The target is YuzD, a putative disulfide oxidoreductase from Bacillus subtilis. The site is a largely helical surface with adjoining loops, and the binder is an antibody Fv made of heavy-chain (HC) and light-chain (LC) variable domains. All structures and binding effects described here are computed, not measured.

Target sequence: MMKPVMLSVYGAENVCASCVNMPTAKDTYEWLEAALKRKYPNQPFEMQYIDIHEPPDNEHAKELAEKIRNDEYFYPLVLVEDKIVGEGNPKLKDVYEEMEKHGYTENR

Starting design: VH: EVQLVQSGAEVKKPGSSVKVSCKASGYNIIIYGTHWVRQAPGQGLEWIGEIAPILGTLNYNQKFKDRATLTVDKSTSTAYMELSSLRSEDTAVYYCARRPDDEDYGRELEIWGQGTLVTVSS VL: DIQMTQSPSSVSASVGDRVTITCKASQGIKNFLAWYQQKPGKSPKLLIYAASNLASGVPSRFSDSGSGTDFTLTISSLQPEDFATYFCQQSYGSTRTFGGGTKVEIK

Structure prediction before any mutation:
Amino acid sequence: MMKPVMLSVYGAENVCASCVNMPTAKDTYEWLEAALKRKYPNQPFEMQYIDIHEPPDNEHAKELAEKIRNDEYFYPLVLVEDKIVGEGNPKLKDVYEEMEKHGYTENR
Amino acid sequence: EVQLVQSGAEVKKPGSSVKVSCKASGYNIIIYGTHWVRQAPGQGLEWIGEIAPILGTLNYNQKFKDRATLTVDKSTSTAYMELSSLRSEDTAVYYCARRPDDEDYGRELEIWGQGTLVTVSS
Amino acid sequence: DIQMTQSPSSVSASVGDRVTITCKASQGIKNFLAWYQQKPGKSPKLLIYAASNLASGVPSRFSDSGSGTDFTLTISSLQPEDFATYFCQQSYGSTRTFGGGTKVEIK
């Protein structure tokens, strides 16, 4: 059994009044979780949500969170392991392709 | 339990508008697309359009593009379909339905509301 | 728009009969086809999606065959609860089109 792949969603809470009905980074997290569970129902994977203002204590996450805060990337920023697969909401095709490079297969 | 509960039946005059609500329970309305379909008495099913916020999708059947408006309200978990300039041929049962959360994988209408009868008469 | 031609418009059959319903698309739609069942006074219910997959809780007597333009829904042994109207639907592009429907009546 191969080690489960980690997906990371970097984001921040929307505080804009005109954005109340727009998708948030946590909506992106829920969307990816649901889509991947449907696509790979018997192949576990891990997910984390990373608040760009409170990143976990590791150098890579702190660096990416800082870059997003400095407008070098847009959020939500989505990674499969260490590879960025989406700046903003990704195309699910691109996420699936990267997962399959890690040994995931459809409907298994 | 995942379900869609629609607003009650309405009687409307020609030239007016109707706004049908569809409250989603048990899931995040932002990540699943909502479709609207109608059925005139004794007739088949006619697709009106879809809204899928996470996908950035808002598609209308060309027949309804100038008269139909689809929206969602995240705070109340409710989708809306508004149809303006009503005519007698708009008399139908209006359904909301949920599609799966994948733009390429799940396109079926997997969960349907109970329907809302809209009657347009003078 | 992609037109969906469904036939027959109605069929009368006995319990236990094999019933087939056809659906033809005006252009290729790959496997992006679904079948719905609708009983009088009720909302449609999904039976089959992506041309070959049974929806959850749907009996195995329901099946689909075909791809591209020609699709067939089969009820292998008709039961009293199968009395309903059946619709096919294409989902190939950005629009959705239903077939005209097939009413299955039990003699």
């Amino acid at each position: 059994m191969m080690k489960p792949v980690m997906l990371s969603v970097y984001g921040a809470e929307n505080v804009c009044a005109s954005c109340v009905n727009m998708p948030t980074a946590k909506d992106t997290y829920e969307w990816l979780e649901a889509a991947l569970k449907r696509k790979y129902p018997n192949q576990p994977f891990e997910m984390q949500y990373i608040d760009i203002h409170e990143p976990p204590d590791n150098e890579h996450a702190k660096e990416l969170a800082e870059k997003i805060r400095n407008d070098e990337y847009f959020y939500p920023l989505v990674l499969v392991e260490d590879k960025i697969v989406g700046e903003g909401n990704p195309k699910l095709k691109d996420v699936y392709e990267e997962m399959e490079k890690h040994g995931y297969t459809e409907n298994r | 339990e995942v379900q869609l509960v629609q607003s009650g039946a309405e009687v409307k005059k020609p030239g007016s508008s109707v706004k049908v609500s569809c409250k989603a329970s048990g899931y995040n309305i932002i990540i699943y697309g909502t479709h609207w379909v109608r059925q005139a008495p004794g007739q088949g099913l006619e697709w009106i359009g879809e809204i899928a916020p996470i996908l950035g999708t808002l598609n209308y059947n060309q027949k309804f593009k100038d008269r139909a408006t689809l929206t969602v309200d995240k705070s109340t978990s409710t989708a809306y379909m508004e149809l303006s300039s009503l005519r007698s041929e708009d008399t139908a049962v209006y359904y909301c339905a949920r599609r799966p959360d994948d733009e390429d994988y799940g396109r079926e209408l997997e969960i349907w509301g109970q329907g809302t009868l809209v009657t347009v008469s003078s | 728009d992609i037109q969906m031609t469904q036939s027959p418009s109605s069929v009368s059959a006995s319990v236990g009969d094999r019933v087939t319903i056809t659906c033809k698309a005006s252009q290729g739609i790959k496997n992006f086809l679904a079948w719905y069942q609708q009983k009088p006074g009720k909302s449609p219910k999904l039976l089959i999606y992506a041309a070959s997959n049974l929806a959850s809780g749907v009996p195995s007597r329901f099946s689909d065959s075909g791809s591209g333009t020609d699709f067939t829904l089969t009820i292998s042994s008709l039961q009293p609860e199968d009395f309903a109207t059946y619709f096919c639907q294409q989902s190939y592009g950005s629009t959705r089109t239903f077939g005209g429907g097939t009413k299955v009546e039990i003699k």

Numbering is sequential along each chain, and residues without an HC or LC label belong to the target. In the starting model, HC CDR1 and CDR2 cover Pro23, Asp27, Glu30 and Trp31, while HC CDR3 extends from Trp31 to Arg38, Leu92 and Tyr96. Each variant is built on and compared with the baseline, the best design up to that point.

LC S94G removes the side chain of a CDR3 serine that has no stable contact with the target. Predicted binding is unchanged, and serine stays. The glycine makes no lasting contact either, consistent with a position outside the interface.

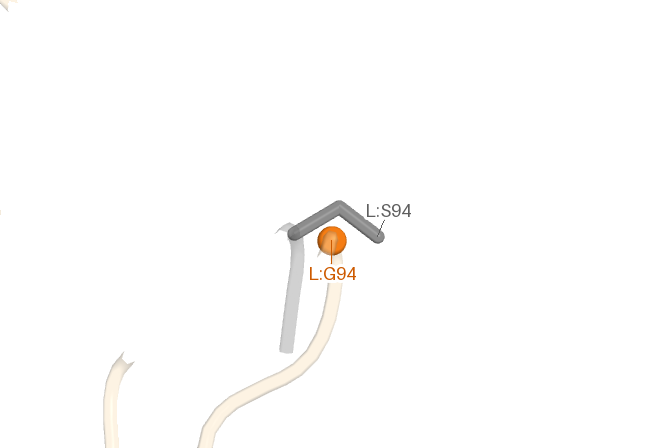
LC S94G, with the old side chain in gray and the new residue in orange; target residues, blue in close-ups, are too distant to appear here. Dashes in these pictures mark polar contacts in a single prediction; a bond that most other predictions lack is treated as absent in the text.

HC D101W replaces a CDR3 aspartate that touches Ala34, hydrogen-bonds to the Ala35 backbone, pairs with Arg38 and makes a backbone hydrogen bond to Trp31. The change leaves predicted binding about the same and is not kept. Tryptophan preserves the bond to Trp31 and lies against Ala34, Ala35, Arg38 and Leu92, so added packing may offset the lost polar contacts.

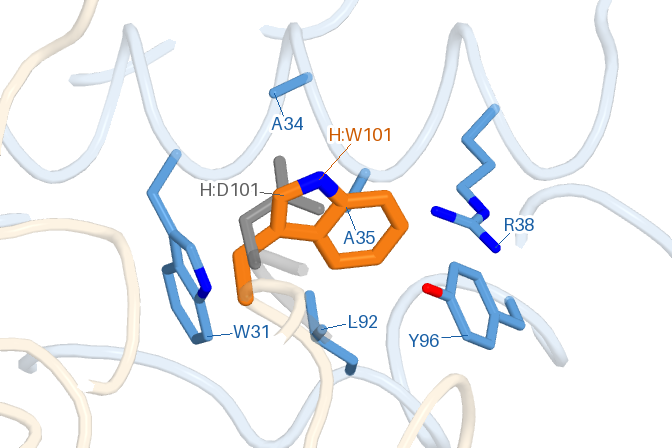
HC D101W with target Trp31, Ala34, Ala35, Arg38 and Leu92.

In CDR1, HC I30F puts an aromatic ring in place of an isoleucine resting on Pro23 and Asp27. Predicted binding is reduced. Phenylalanine meets Asn21, Met22 and Pro23 but leaves Asp27, suggesting that the smaller, branched side chain fits better between loop and helix.

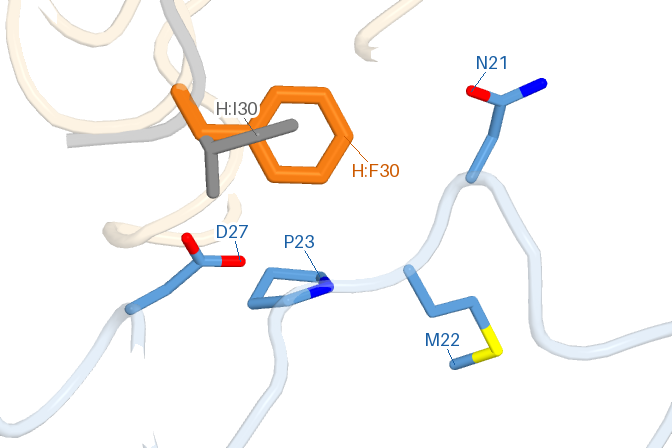
HC I30F with target Asn21, Met22, Pro23 and Asp27.

HC I54M alters a CDR2 isoleucine that contacts Pro23, Asp27 and Trp31 and makes a backbone hydrogen bond to Asn89. Predicted binding holds level, so isoleucine remains. Methionine keeps the packing and adds Thr28, which may compensate for losing the Asn89 bond and the contact of HC Leu55 with Trp31.

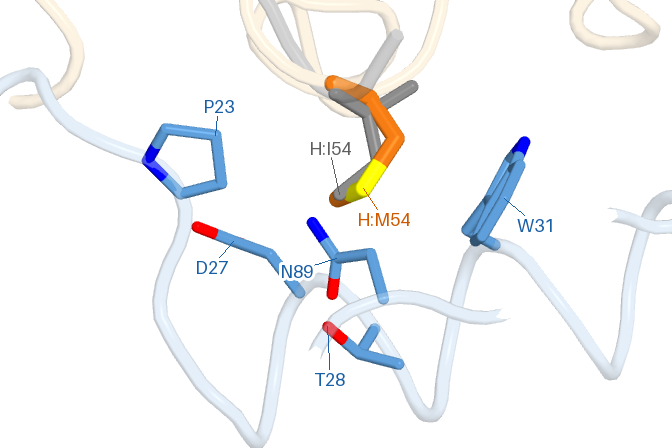
HC I54M with target Pro23, Asp27, Thr28, Trp31 and Asn89.

HC Y105N shortens a CDR3 tyrosine that lacks a consistent partner on the target. Predicted binding is improved, and this variant becomes the baseline. Asparagine sits against Arg38 and hydrogen-bonds to Tyr96; the smaller residue is probably easier to accommodate at this edge of the site.

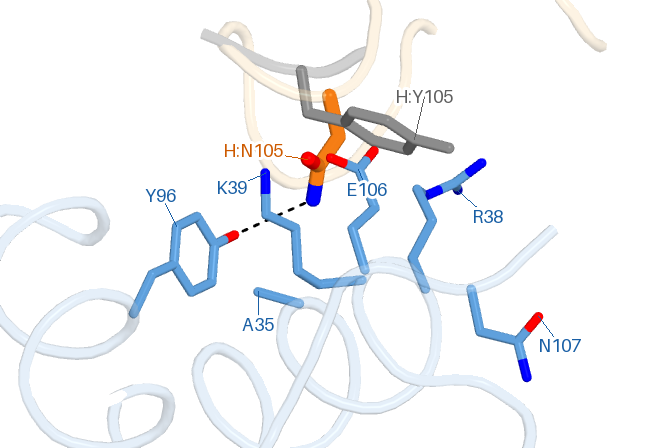
HC Y105N with target Arg38, Lys39, Tyr96 and Glu106.

HC D101L makes the aspartate beside Trp31, Ala34, Ala35 and Arg38 nonpolar. The change improves predicted binding and is carried forward. Leucine retains only the backbone bond to Trp31, and the links from HC Asn105 to Tyr96 and HC Glu110 to Arg38 disappear, so contacts explain the gain poorly. It may help that no charge is buried against the alanines and that HC Arg98 is no longer near the like-charged Arg38.

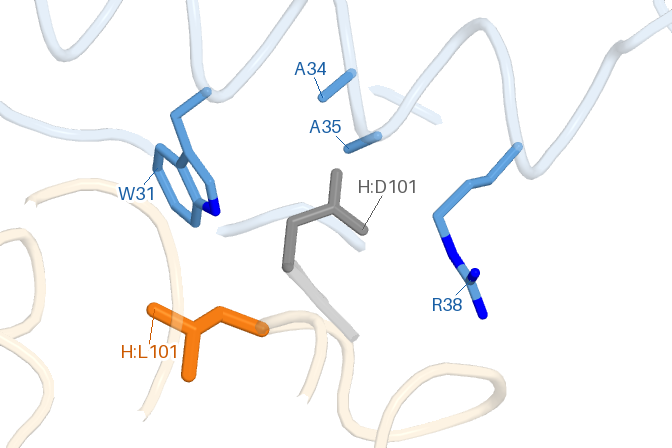
HC D101L with target Trp31, Ala34, Ala35 and Arg38.

HC E110Q neutralizes a CDR3 glutamate that now has no persistent target contact. The variant shows reduced predicted binding. Glutamine is also unengaged, so direct contacts offer no reason, although longer-range attraction to Arg38 may be lost.

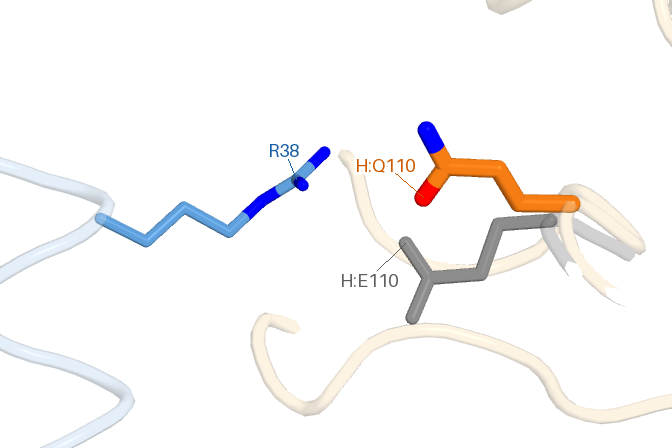
HC E110Q with target Arg38.

HC P53L replaces a CDR2 proline that only grazes Pro23. Predicted binding is probably reduced. Leucine makes fuller contact with Pro23, but HC Pro100 parts from Arg38. Proline's restraint on the loop may be worth more than the extra packing.

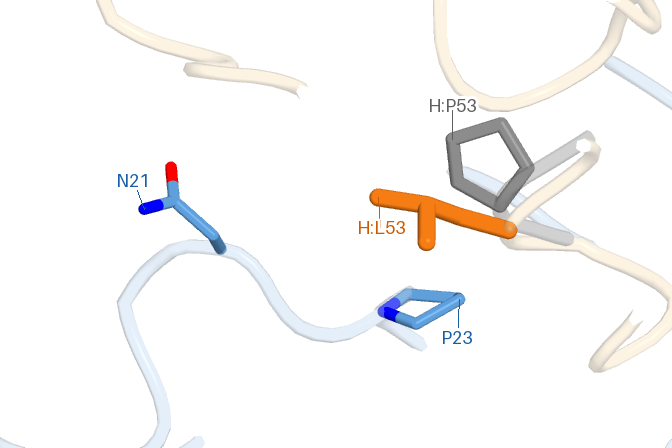
HC P53L with target Asn21 and Pro23.

HC I54F enlarges the isoleucine that, in this baseline, touches Asp27 and Trp31 and has a backbone bond to Asn89. This reduces predicted binding. The ring reaches Pro23, Asp27, Thr28, Trp31 and Asn89, but the antibody shifts, separating HC Ile30 from Pro23, HC Ile31 from Asp27, and breaking the backbone bond between HC Lys74 and Asn21. A rigid ring seems harder to fit here than flexible methionine.

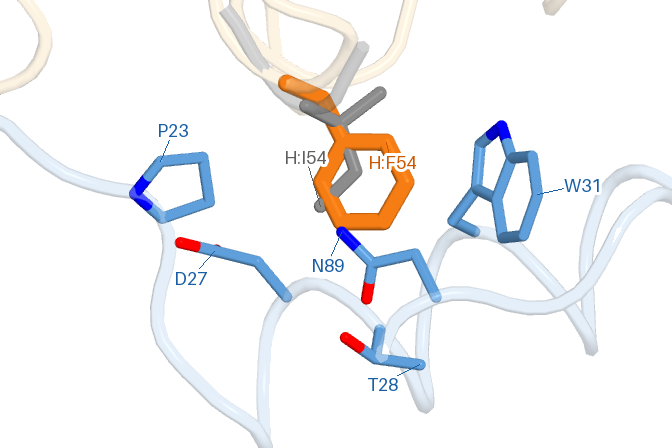
HC I54F with target Pro23, Asp27, Thr28, Trp31 and Asn89.

LC F32Y adds a hydroxyl to a CDR1 phenylalanine with no regular target contact. Predicted binding is essentially unaffected, and the baseline stands. Tyrosine likewise finds no partner on the target.

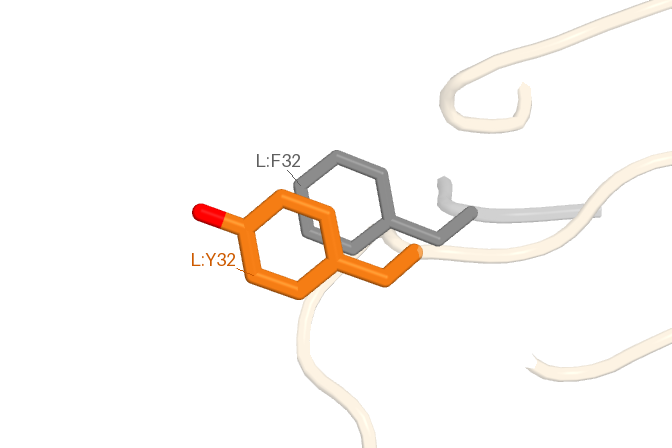
LC F32Y, with no target residue near enough to draw.

HC N105I exchanges the asparagine introduced earlier, now hydrogen-bonded to Glu106, for a branched hydrophobic residue. Predicted binding improves, making this the new baseline. Isoleucine merely brushes Lys39, but HC Asp104 gains a salt bridge to Lys39 and contact with Tyr96, while HC Arg107 settles against Arg38. The benefit probably comes from how the surrounding loop is seated.

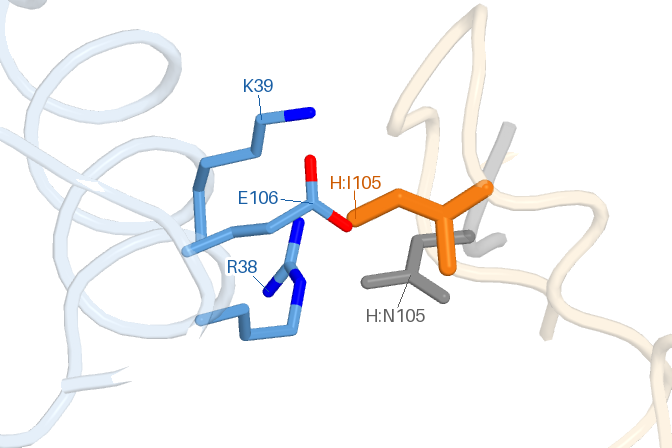
HC N105I with target Arg38, Lys39 and Glu106.

HC E103Y replaces a CDR3 glutamate that lies against Leu92 and hydrogen-bonds to its backbone. Predicted binding is sharply reduced. Tyrosine holds no stable contact, HC Ile31 loses Asp27 and Glu30, and HC Tyr32 loses a hydrogen bond to Arg38. The carboxylate likely anchors the loop in a way the bulky phenol cannot.

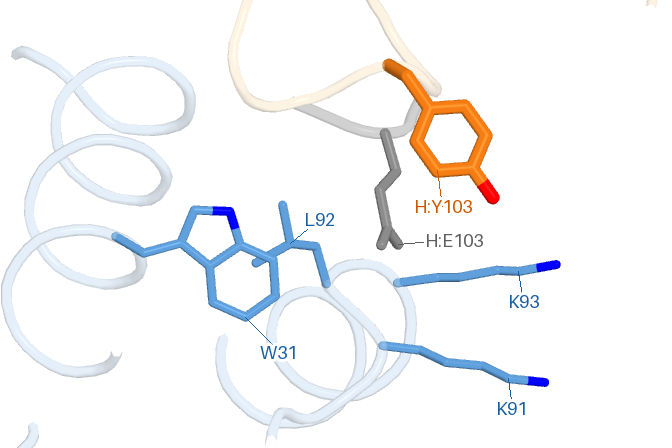
HC E103Y with target Trp31, Lys91, Leu92 and Lys93.

HC R107K conserves the charge of a CDR3 arginine that rests against Arg38 although both are positive. With predicted binding unchanged, arginine is retained. Lysine has no lasting target contact, so lost packing and relieved repulsion may roughly cancel.

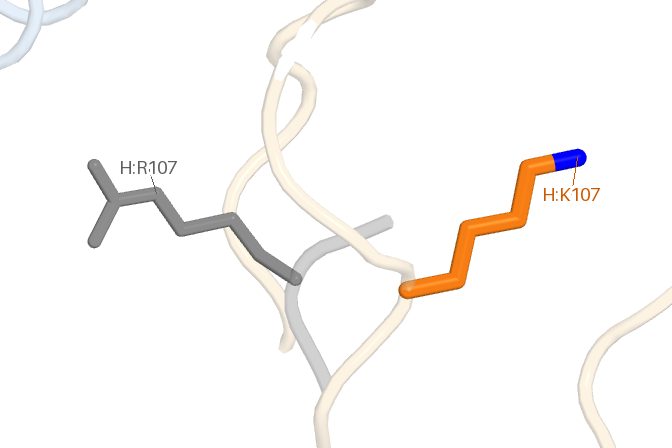
HC R107K, with the old binder laid onto the new pose and no target residue within drawing range.

HC L101R puts a positive charge in place of the leucine whose backbone bonds to Trp31. A large reduction in predicted binding follows. The antibody cannot be placed reliably, so no new contacts can be assigned. Repulsion from Arg38 is a plausible cause, since aspartate, tryptophan and leucine are all accommodated here.

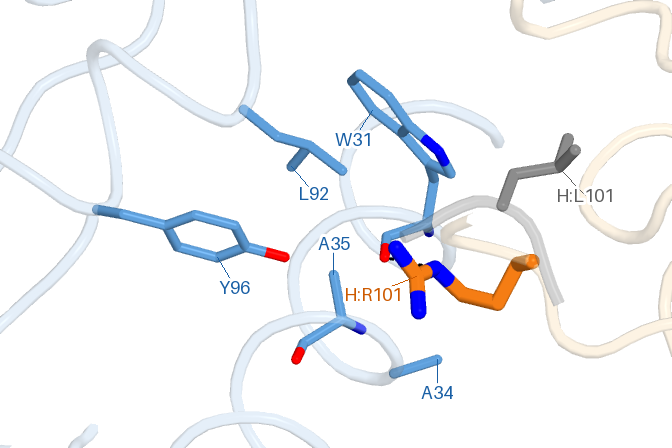
HC L101R with target Trp31, Ala34, Ala35, Leu92 and Tyr96.

HC D102E lengthens by one methylene a CDR3 aspartate that touches Arg38 and forms a salt bridge with it. Predicted binding is reduced. Glutamate lies against Trp31 instead, and the bond from HC Tyr32 to Arg38 is also lost. The ion pair appears to depend on reach as well as charge.

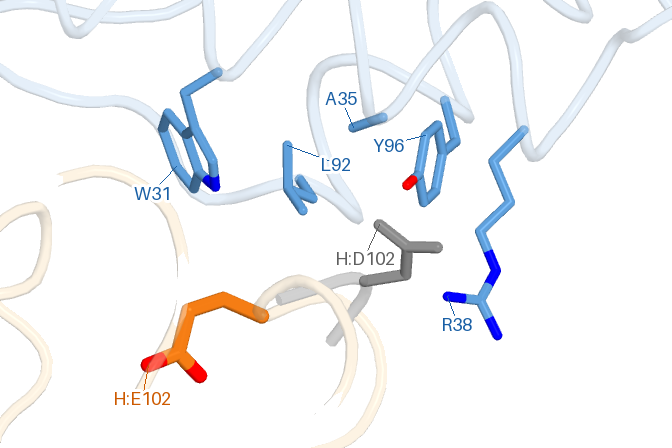
HC D102E with target Trp31, Ala35, Arg38, Leu92 and Tyr96.

HC I31A trims a CDR1 isoleucine spanning Asp27, Glu30 and Trp31. The result is reduced predicted binding. Alanine reaches only Trp31 and is presumably too small to cover this face of the helix.

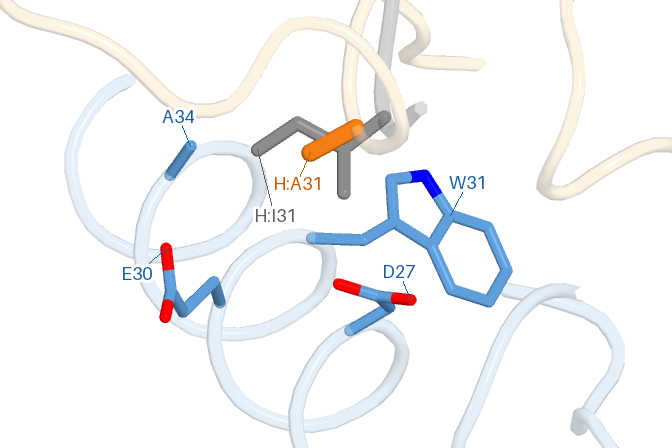
HC I31A with target Asp27, Glu30, Trp31 and Ala34.

HC R107W swaps the arginine lying against Arg38 for a large, neutral aromatic residue. This variant has reduced predicted binding. Tryptophan does not engage the target, and both the HC Leu101 bond to Trp31 and the HC Asp102 salt bridge to Arg38 disappear. Because lysine gives up the direct contact without penalty, disturbance of the loop is the likelier cause.

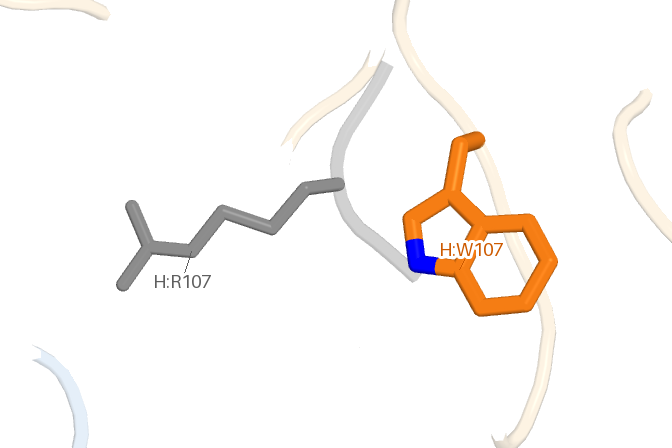
HC R107W, with the old binder superimposed on the new pose and no target residue close enough to show.

HC P100Q replaces a CDR3 proline in contact with Arg38. The change reduces predicted binding. Glutamine still meets Arg38, but the salt bridges from HC Asp102 to Arg38 and HC Asp104 to Lys39 are lost. Proline's rigidity may keep those acids in position.

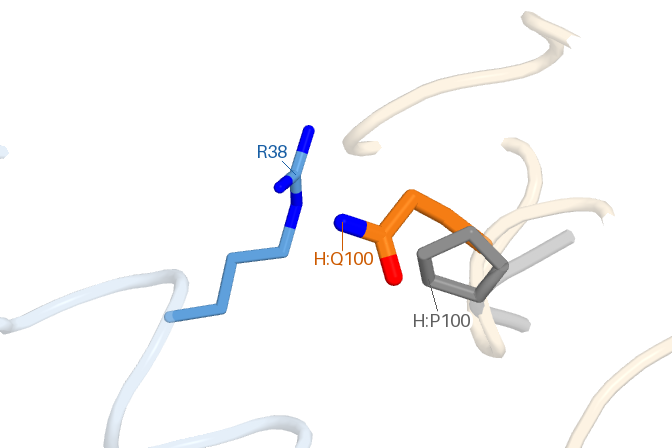
HC P100Q with target Arg38.

HC I54H introduces a polar ring where isoleucine contacts Asp27, Trp31 and Asn89. Predicted binding is greatly reduced. Histidine touches Thr28 and Trp31 and hydrogen-bonds to Asn89, yet HC Leu101 loses its bond to Trp31, and HC Tyr32 and HC Asp102 lose theirs to Arg38. As with phenylalanine, a ring seems to fit poorly, and burying a polar one may cost more.

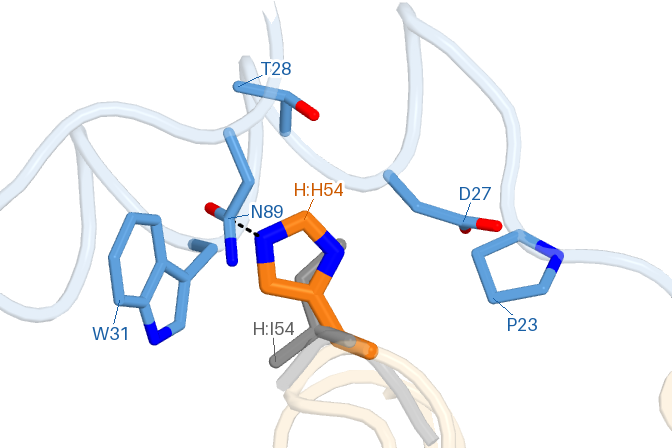
HC I54H with target Pro23, Asp27, Thr28, Trp31 and Asn89.

The best design overall is HC D101L + Y105I, with position 105 reached by way of asparagine. Its predicted binding is greatly improved over the start, and its interface is modelled with confidence.

Final design: VH: EVQLVQSGAEVKKPGSSVKVSCKASGYNIIIYGTHWVRQAPGQGLEWIGEIAPILGTLNYNQKFKDRATLTVDKSTSTAYMELSSLRSEDTAVYYCARRPLDEDIGRELEIWGQGTLVTVSS VL: DIQMTQSPSSVSASVGDRVTITCKASQGIKNFLAWYQQKPGKSPKLLIYAASNLASGVPSRFSDSGSGTDFTLTISSLQPEDFATYFCQQSYGSTRTFGGGTKVEIK

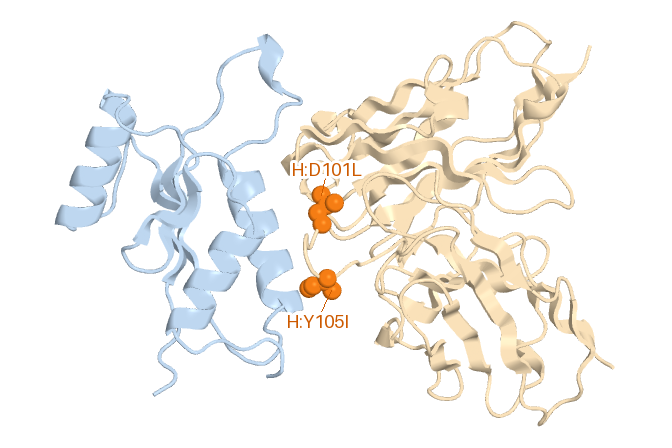
The whole final complex, with the target in pale blue, the binder in pale orange and side chains that differ from the start as orange spheres.

The predictions favor a heavy-chain interface in two parts. Over the stretch from Pro23 to Trp31, they favor aliphatic side chains: HC Ile30, HC Ile31 and HC Ile54, where methionine is also tolerated, alongside HC Leu55. Polar contacts from HC Asn28 to Asp27 and Glu30, and from framework HC Lys74 to Asn21 and Asp27, border this patch, though neither position is varied.

Toward Arg38, Lys39 and Leu92, they favor an acidic, precisely arranged CDR3. HC Asp102 pairs with Arg38, HC Glu103 holds the Leu92 backbone and HC Asp104 pairs with Lys39, apparently supported by HC Pro100 and HC Glu110. Among the residues tried, leucine does best at HC 101 and isoleucine at HC 105, while HC 107 accepts arginine or lysine.

The predictions disfavor rings at HC 30, 54, 103 and 107, arginine at HC 101, truncation at HC 31, a longer acid at HC 102, and replacing the proline at HC 100 or, less certainly, HC 53. Extra contacts at one position tend to bring no predicted benefit when they displace those made by the rest of the loops.